# Antibody Fv design against the Bauldia stress responsive A/B barrel domain

Target sequence: MHTHTVFFWLKDDVDESGSEAFWKGLDLLTREPHVRDRRIGKPAATSRDVVDSTYACAIVLRFDDLSDHDAYQVSDEHQAFLDACLGMISRVQVYDVAETD

Starting Fv, with heavy and light chains each numbered sequentially: VH: QVQLLESGAVLARPGTSVKISCKASGFIIIFYVFHWVKQRPGQGLEWIGGNLPILGIKMYDPKFQGRVTITADTSTSTVFMELSSLRSEDTAVYYCARRYAGSLGYWGQGTLVTVSS VL: DIQMTQSPSSLSASVGDRVTITCKASQDIYDRLSWYQQKPEKAPKSLIYYADFLQDGVPSRFSGSGSGTDYTLTISSLQPEDFATYYCLQSLDLPRTFGGGTKVEIK

Co-folded model of the target and the binder:
């Protein structure tokens, strides 16, 4: 099992309609057929020093294996997301987790 | 506007390597998945592999058994495929291609590689 | 690997005929199927994507249909310039896999 977690920061000039388009882009992206489970959200209302709540959006995607994850990354859905949304992103942070038995 | 221009035909000896270039114009190469396709004389199309440079992803069909290396050079807007340990069955036309819509919509003109015995 | 079985391997037809070519996938590919035309000594040309969407600049006599594992390319009225070999490609899984091709010959 492979878990792919991504945090997105948006550019300062992205307004409300741009933010809505970005959320729609994430929804379409994460419906790619290899995605077994998807979680999409915003920073939770928590306030400890170790909590980074500076991102705008997060996705947590689960795949059966690394091969399915790679097929997702080169899919038409992913390319469409890059075409529509890459210009709104200022920073991306990715964590890829191989699940232990 | 979008164009893929491949390097010229190659005559190679068995056991050597060949590196084919695919120079892109009209777009920024790191944002797109590139594919390489083989076609032996009189035969069908065979997918070799591809890459998505922005993510550092490289994909290869296992049939090539680690003999293929795909790289990209953003400064020259060029994608490369290197095939090592050449054999007679590697004699083929090699195409680079890029996604457009839901298909391989842009193709290079093909590079003929001839492996002489 | 997803296997693509394309049929027929060749056919002969007259100008004006309706021609159909089929591809069968070894598993559901969720319409991630594209069709290509290749003329001798030329690069392939994309015709259809996502099973049934016509690529820019492709004549309307070409159409795609199907879902799941079974897909069809149709030429509604064959023209002399349609002499070519046709291929399907699945783009769901890695490795990408082509069908074996269908050579269309004009009588």
């Amino acid at each position: 099992m492979h878990t792919h977690t991504v945090f997105f920061w948006l550019k300062d000039d992205v307004d409300e309609s741009g933010s809505e388009a970005f959320w729609k882009g994430l929804d379409l992206l994460t419906r790619e057929p290899h995605v077994r489970d998807r979680r999409i959200g915003k920073p939770a209302a928590t306030s400890r020093d170790v909590v980074d709540s500076t991102y705008a959006c997060a996705i947590v995607l689960r795949f059966d294996d690394l091969s399915d994850h790679d097929a997702y990354q080169v899919s038409d859905e992913h390319q469409a997301f890059l075409d529509a949304c890459l210009g709104m992103i200022s920073r991306v942070q990715v964590y890829d987790v191989a699940e232990t038995d | 506007q979008v164009q893929l221009l491949e390097s010229g035909a190659v005559l190679a000896r068995p056991g050597t390597s060949v590196k084919i270039s695919c120079k892109a114009s009209g777009f920024i190469i790191i944002f797109y998945v590139f594919h390489w396709v083989k076609q032996r004389p009189g035969q069908g199309l065979e997918w070799i592999g591809g890459n998505l440079p922005i993510l550092g992803i490289k994909m290869y069909d296992p049939k090539f058994q680690g003999r293929v290396t795909i790289t990209a050079d953003t400064s020259t807007s060029t994608v490369f495929m290197e095939l090592s340990s050449l054999r007679s069955e590697d004699t083929a036309v090699y195409y680079c291609a890029r996604r457009y819509a839901g298909s391989l919509g842009y193709w290079g003109q093909g590079t003929l590689v001839t492996v002489s015995s | 690997d997803i296997q693509m079985t394309q049929s027929p391997s060749s056919l002969s037809a007259s100008v004006g005929d309706r021609v159909t070519i089929t591809c069968k996938a070894s598993q559901d590919i969720y319409d991630r199927l594209s069709w290509y035309q290749q003329k001798p000594e030329k690069a392939p040309k994309s015709l259809i994507y996502y099973a049934d969407f016509l690529q820019d600049g492709v004549p309307s006599r070409f159409s795609g249909s199907g879902s799941g594992t079974d897909y069809t390319l149709t030429i509604s009225s064959l023209q002399p310039e349609d002499f070519a070999t046709y291929y399907c490609l699945q783009s769901l899984d890695l490795p990408r896999t082509f069908g074996g091709g269908t050579k269309v010959e004009i009588k």

All structures and binding effects here are computed predictions, not laboratory measurements.

## 1. Heavy Y32->E, light Y50->T

Heavy Y32->E with light Y50->T is predicted to weaken binding, so the starting design remains the template. Heavy Y32 (CDR-H1) grazes target Q79 and D83, while light Y50 (CDR-L2) rests against target D76. The candidate cannot be placed reliably, leaving its contacts unknown. Glutamate may be repelled by D83, and threonine may be too short to cover D76.

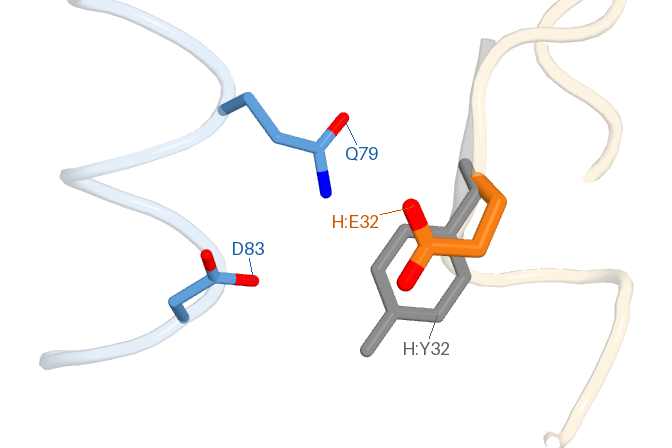
Heavy Y32->E near target Q79 and D83, with the old side chain gray, the new one orange and target residues blue. Only one of the repeated predictions is pictured each time, with dashes for its possible hydrogen bonds; only those that persist from model to model count as bonds in the text.

## 2. Heavy F31->L, light Y50->F

Combining heavy F31->L and light Y50->F leaves predicted affinity about the same, and the template stays. Leucine at heavy 31 (CDR-H1) keeps the backbone hydrogen bond to target Q79 but loses phenylalanine's contact with L86. Light F50 still lies against target D76, suggesting that the tyrosine hydroxyl matters little here.

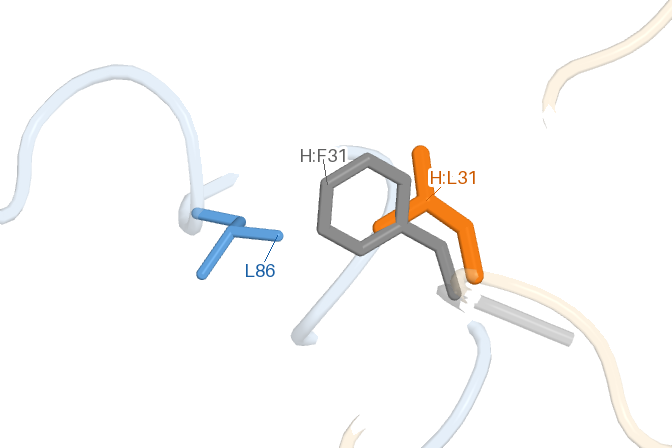
Heavy F31->L beside target L86.

## 3. Heavy R99->N, light L92->F

With heavy R99->N and light L92->F, the candidate is a better predicted binder and becomes the template. Heavy R99 (CDR-H3) forms salt bridges with target D76 and D83. Asparagine gives these up, hydrogen bonds to D76 and stays against Q79. Light F92 (CDR-L3) covers target P33 and H34 as leucine does, and heavy L52 gains contact with target V74. An aromatic face may suit the proline and histidine rings, and a compact amide may fit better than arginine, but their contributions cannot be separated.

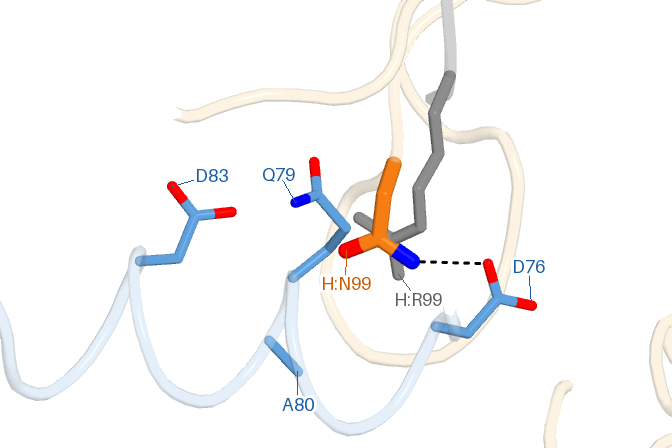
Heavy R99->N with target D76, Q79, A80 and D83.

## 4. Heavy Y100->F, light Y30->S

Heavy Y100->F plus light Y30->S is expected to reduce affinity sharply and is not kept. In the template, heavy Y100 (CDR-H3) only brushes target D83, whereas light Y30 (CDR-L1) sits against target P33. No dependable binding arrangement emerges for the candidate. Removing the ring beside P33 is a plausible cause, though the lost heavy-chain hydroxyl may also matter.

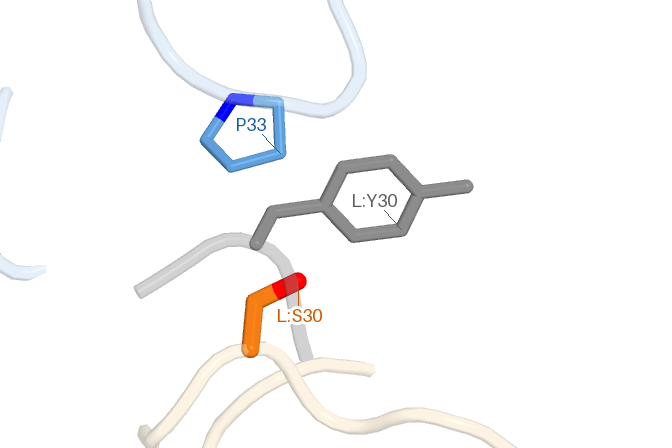
Light Y30->S next to target P33.

## 5. Heavy I57->L, light F53->N

The pair heavy I57->L and light F53->N is predicted to strengthen binding, and both mutations enter the template. Heavy 57 (CDR-H2) shifts from contacting target D70 and V74 to D70 and Q73. Heavy I54 gains contact with target L86 and heavy N99 hydrogen bonds to Q79, while heavy L52 draws away from V74. Light 53 (CDR-L2) has no consistent target contact before or after. Leucine's different branching may reseat the heavy chain, although an indirect effect of light N53 is possible.

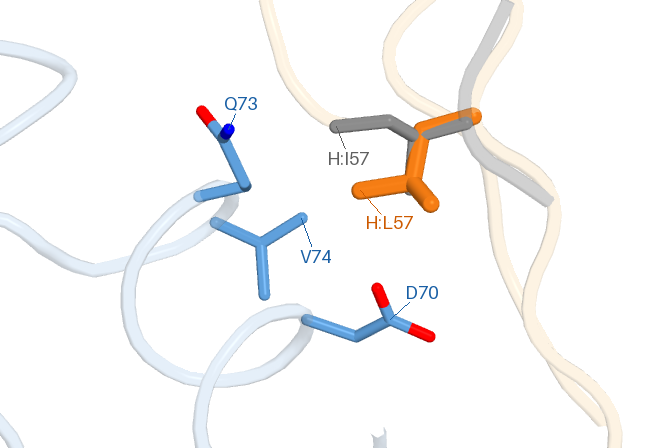
Heavy I57->L with target D70, Q73 and V74, the old binder overlaid on the new pose.

## 6. Heavy L52->I, heavy N99->K

Heavy L52->I and heavy N99->K give a much poorer predicted binder, so the template stands. Isoleucine at heavy 52 (CDR-H2) turns a glancing contact with target V74 into a firm one. Lysine trades asparagine's hydrogen bond to target Q79 for a salt bridge with D76 and a hydrogen bond to the V74 backbone. Meanwhile, heavy Y32 loses target Q79 and light L94 loses V74. The new interactions seem to come at the expense of the surrounding fit.

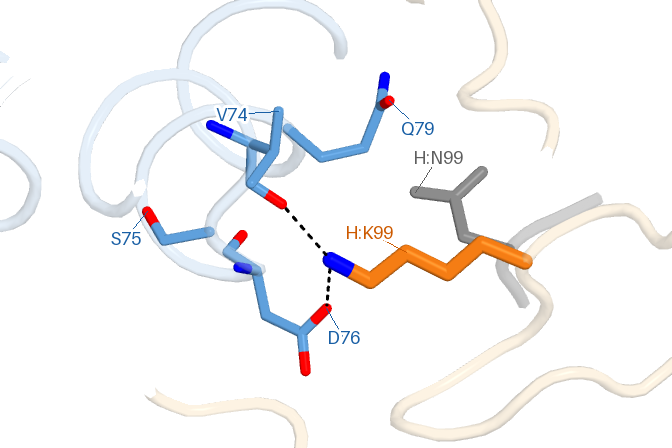
Heavy N99->K with target V74, S75, D76 and Q79.

## 7. Light R32->G, light L94->D

Light R32->G together with light L94->D is predicted to weaken binding greatly, and neither is retained. Light R32 (CDR-L1) touches target P33 and forms a salt bridge with E77, while light L94 (CDR-L3) nestles against target D70, A71 and V74. The candidate's placement is too uncertain to assign contacts. Glycine cannot form the salt bridge, and aspartate would bring negative charge to a partly nonpolar patch beside D70. Either could explain the result.

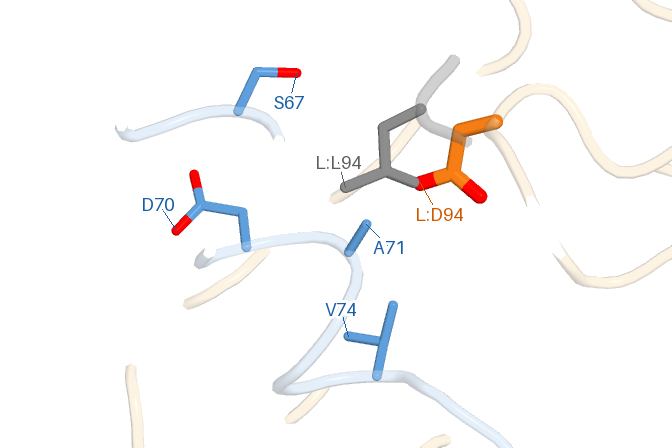
Light L94->D with target S67, D70, A71 and V74.

## 8. Heavy N99->S, light F92->Y

A large drop in affinity is expected from heavy N99->S with light F92->Y, and the template is unchanged. Serine loses the hydrogen bond to target Q79 and makes no lasting contact, probably because it is too short. Light Y92 still covers target P33 and H34. The visible loss is at heavy 99, but the added hydroxyl may carry its own cost.

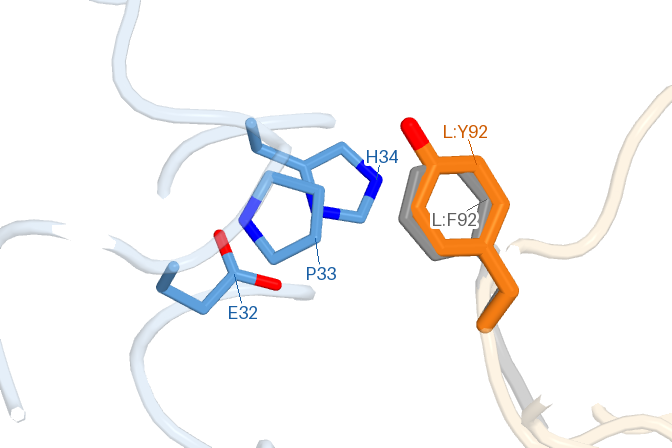
Light F92->Y with target E32, P33 and H34.

## 9. Heavy V33->P, heavy G102->D

The candidate carrying heavy V33->P and heavy G102->D is a far poorer predicted binder and is dropped. Proline at heavy 33 (CDR-H1) loses valine's contact with target V74 and only skims Q79. Heavy 102 (CDR-H3) stays at the edge of target D76, now with a like charge. Heavy Y32 and N99 lose their interactions with target Q79, and light L94 loses V74. Backbone strain from proline or repulsion from aspartate could account for this spreading disruption.

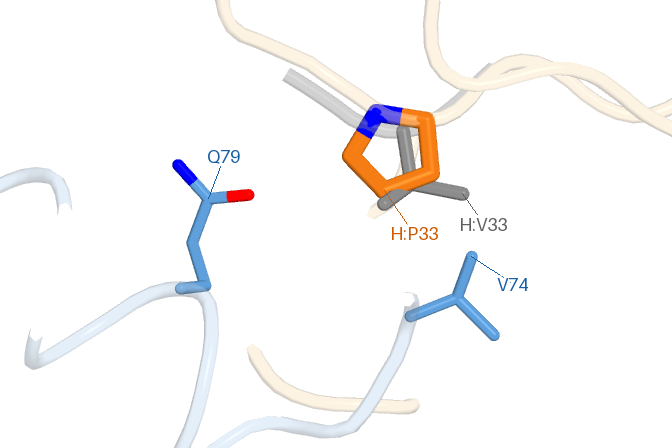
Heavy V33->P with target V74 and Q79.

## 10. Light D93->S, light R96->Y

Light D93->S and light R96->Y, both in CDR-L3, are expected to reduce affinity and are not adopted. Serine removes a like charge near target D68 but gives up aspartate's hydrogen bond to H34. Light 96 grazes target V74 as either residue. Backbone hydrogen bonds appear from light F92 to target H34 and from heavy G102 to D76, and heavy L52 regains V74. However, heavy F31 loses its hydrogen bond to target Q79, heavy Y32 leaves Q79 and heavy I54 leaves L86. These losses apparently outweigh the gains.

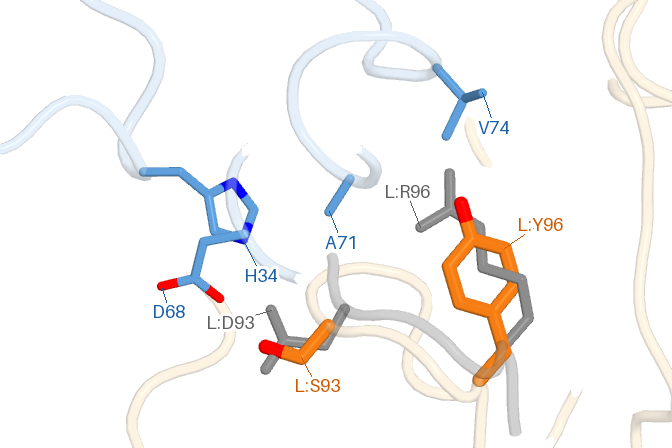
Light D93->S and R96->Y with target H34, D68, A71 and V74.

## 11. Heavy I54->W, light F92->R

Predicted binding is much weaker with heavy I54->W and light F92->R, so the template holds. Tryptophan at heavy 54 (CDR-H2) loses isoleucine's contact with target L86, perhaps through excess bulk. Light R92, lacking an aromatic face, hardly reaches target P33 and H34. The heavy chain also shifts: its Y32 moves from target Q79 to L82, V33 engages Q79, F31 leaves L86 and L57 leaves D70.

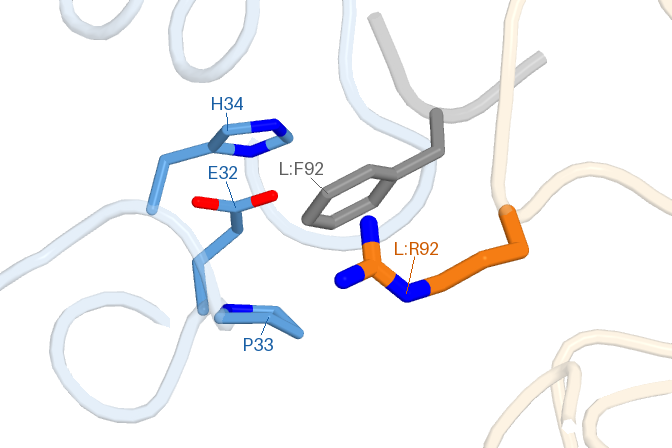
Light F92->R with target E32, P33 and H34.

## 12. Heavy F31->Y, light F92->M

Heavy F31->Y paired with light F92->M is expected to reduce affinity substantially, and the candidate is set aside. Heavy Y31 keeps both the backbone hydrogen bond to target Q79 and the contact with L86. Light M92 still covers target P33 and H34 and adds a backbone hydrogen bond to H34. The contacts do not explain this outcome.

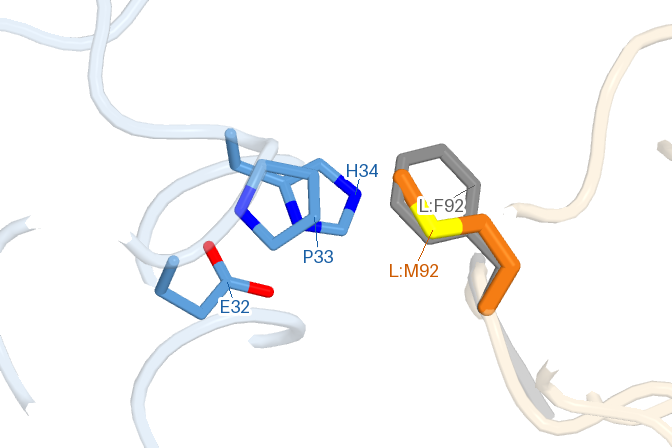
Light F92->M with target E32, P33 and H34.

## 13. Heavy L57->S, light R32->K

Introducing heavy L57->S and light R32->K yields a much poorer predicted binder, leaving the template as it is. Serine replaces leucine's packing against target D70 and Q73 with a hydrogen bond to Q73. Lysine preserves the salt bridge to target E77 but loses P33, and heavy N99 no longer hydrogen bonds to target Q79. Polar interactions alone appear unable to replace the lost fit.

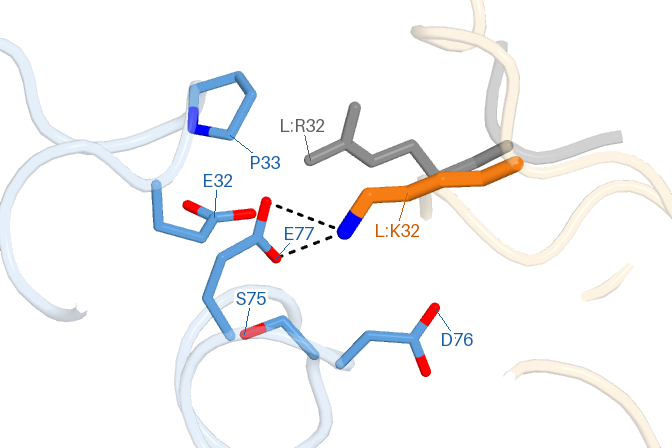
Light R32->K with target E32, P33, S75, D76 and E77.

## 14. Heavy N99->R, light F92->L

Heavy N99->R and light F92->L, which restore the starting residues, are predicted to weaken binding sharply and are not kept. Arginine forms a salt bridge with target D76 and lies against Q79, but asparagine's hydrogen bond to Q79 is gone. Leucine still contacts target P33 and H34. This agrees with candidate 3 in favoring the N99 and F92 pair, again without isolating either.

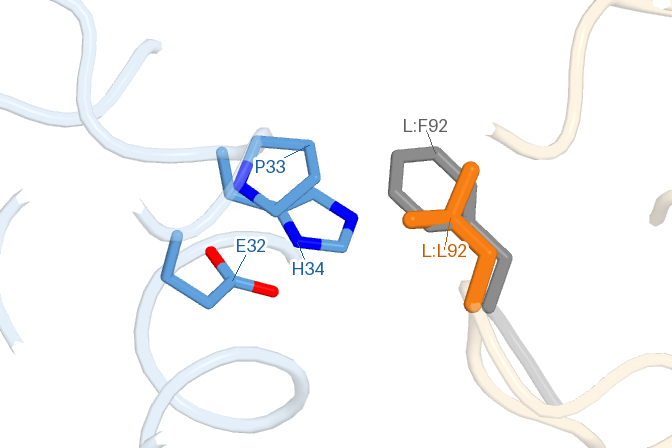
Light F92->L with target E32, P33 and H34.

## 15. Heavy Y100->G, light Y50->N

Heavy Y100->G with light Y50->N is expected to enhance affinity, and the candidate becomes the template. Heavy Y100 has no consistent target contact by this stage, and glycine only brushes target D76. Light N50 gives up tyrosine's hydrogen bond and packing with D76, remaining at its edge. Heavy G102 gains a backbone hydrogen bond to D76, while light R32 loses target P33. Removing the rings may let the CDR-H3 backbone settle against D76, though neither mutation is tested alone.

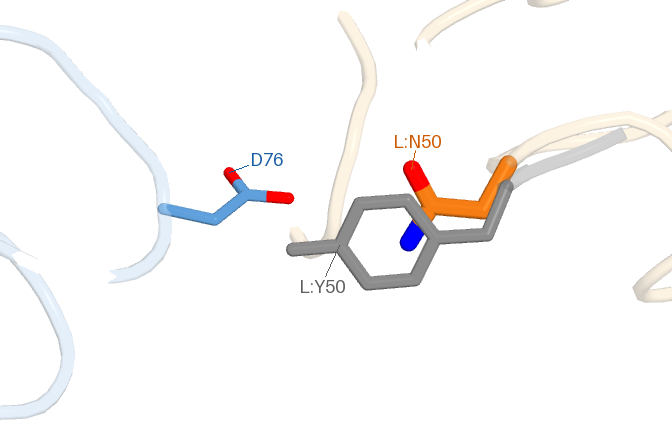
Light Y50->N beside target D76.

## Final design and what the predictions favor

Candidate 15 is the best overall and a far better predicted binder than the start, with a confidently modelled interface. It carries heavy I57->L, R99->N and Y100->G, and light Y50->N, F53->N and L92->F.

Final sequences: VH: QVQLLESGAVLARPGTSVKISCKASGFIIIFYVFHWVKQRPGQGLEWIGGNLPILGLKMYDPKFQGRVTITADTSTSTVFMELSSLRSEDTAVYYCARNGAGSLGYWGQGTLVTVSS VL: DIQMTQSPSSLSASVGDRVTITCKASQDIYDRLSWYQQKPEKAPKSLIYNADNLQDGVPSRFSGSGSGTDYTLTISSLQPEDFATYYCLQSFDLPRTFGGGTKVEIK

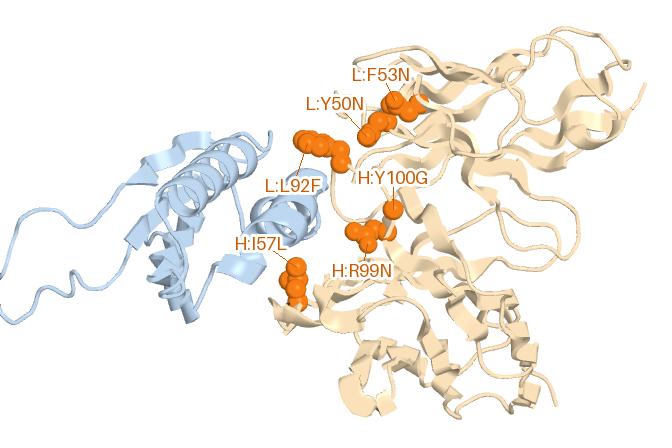
The final complex, with the target pale blue, the binder pale orange and side chains that differ from the start as orange spheres.

Because mutations come in pairs, preferences at single positions are inferences. Along the target's helical surface, the predictions favor hydrophobic packing: heavy F31 and I54 on L86, heavy L55 and L57 on Q73, and heavy V33, heavy M59 and light L94 around V74. Target Q79 is met by heavy Y32, the heavy F31 backbone and the amide of heavy N99. At target D76, they favor a backbone hydrogen bond from heavy G102, with smaller residues at heavy 100 and light 50.

At the target's P33 and H34 loop, the favored residues are aromatic light Y30 and F92, with light D93 hydrogen bonding to H34. Light R32 supplies a positive charge for target E77.

The predictions argue against adding acidic residues near target D70, D76 or D83, shrinking packing residues to serine, or placing proline at heavy 33 or tryptophan at heavy 54. Although the surface is acidic, candidates with arginine or lysine at heavy 99 are poorer predicted binders than their asparagine counterparts, so a close fit appears to matter more there than a salt bridge.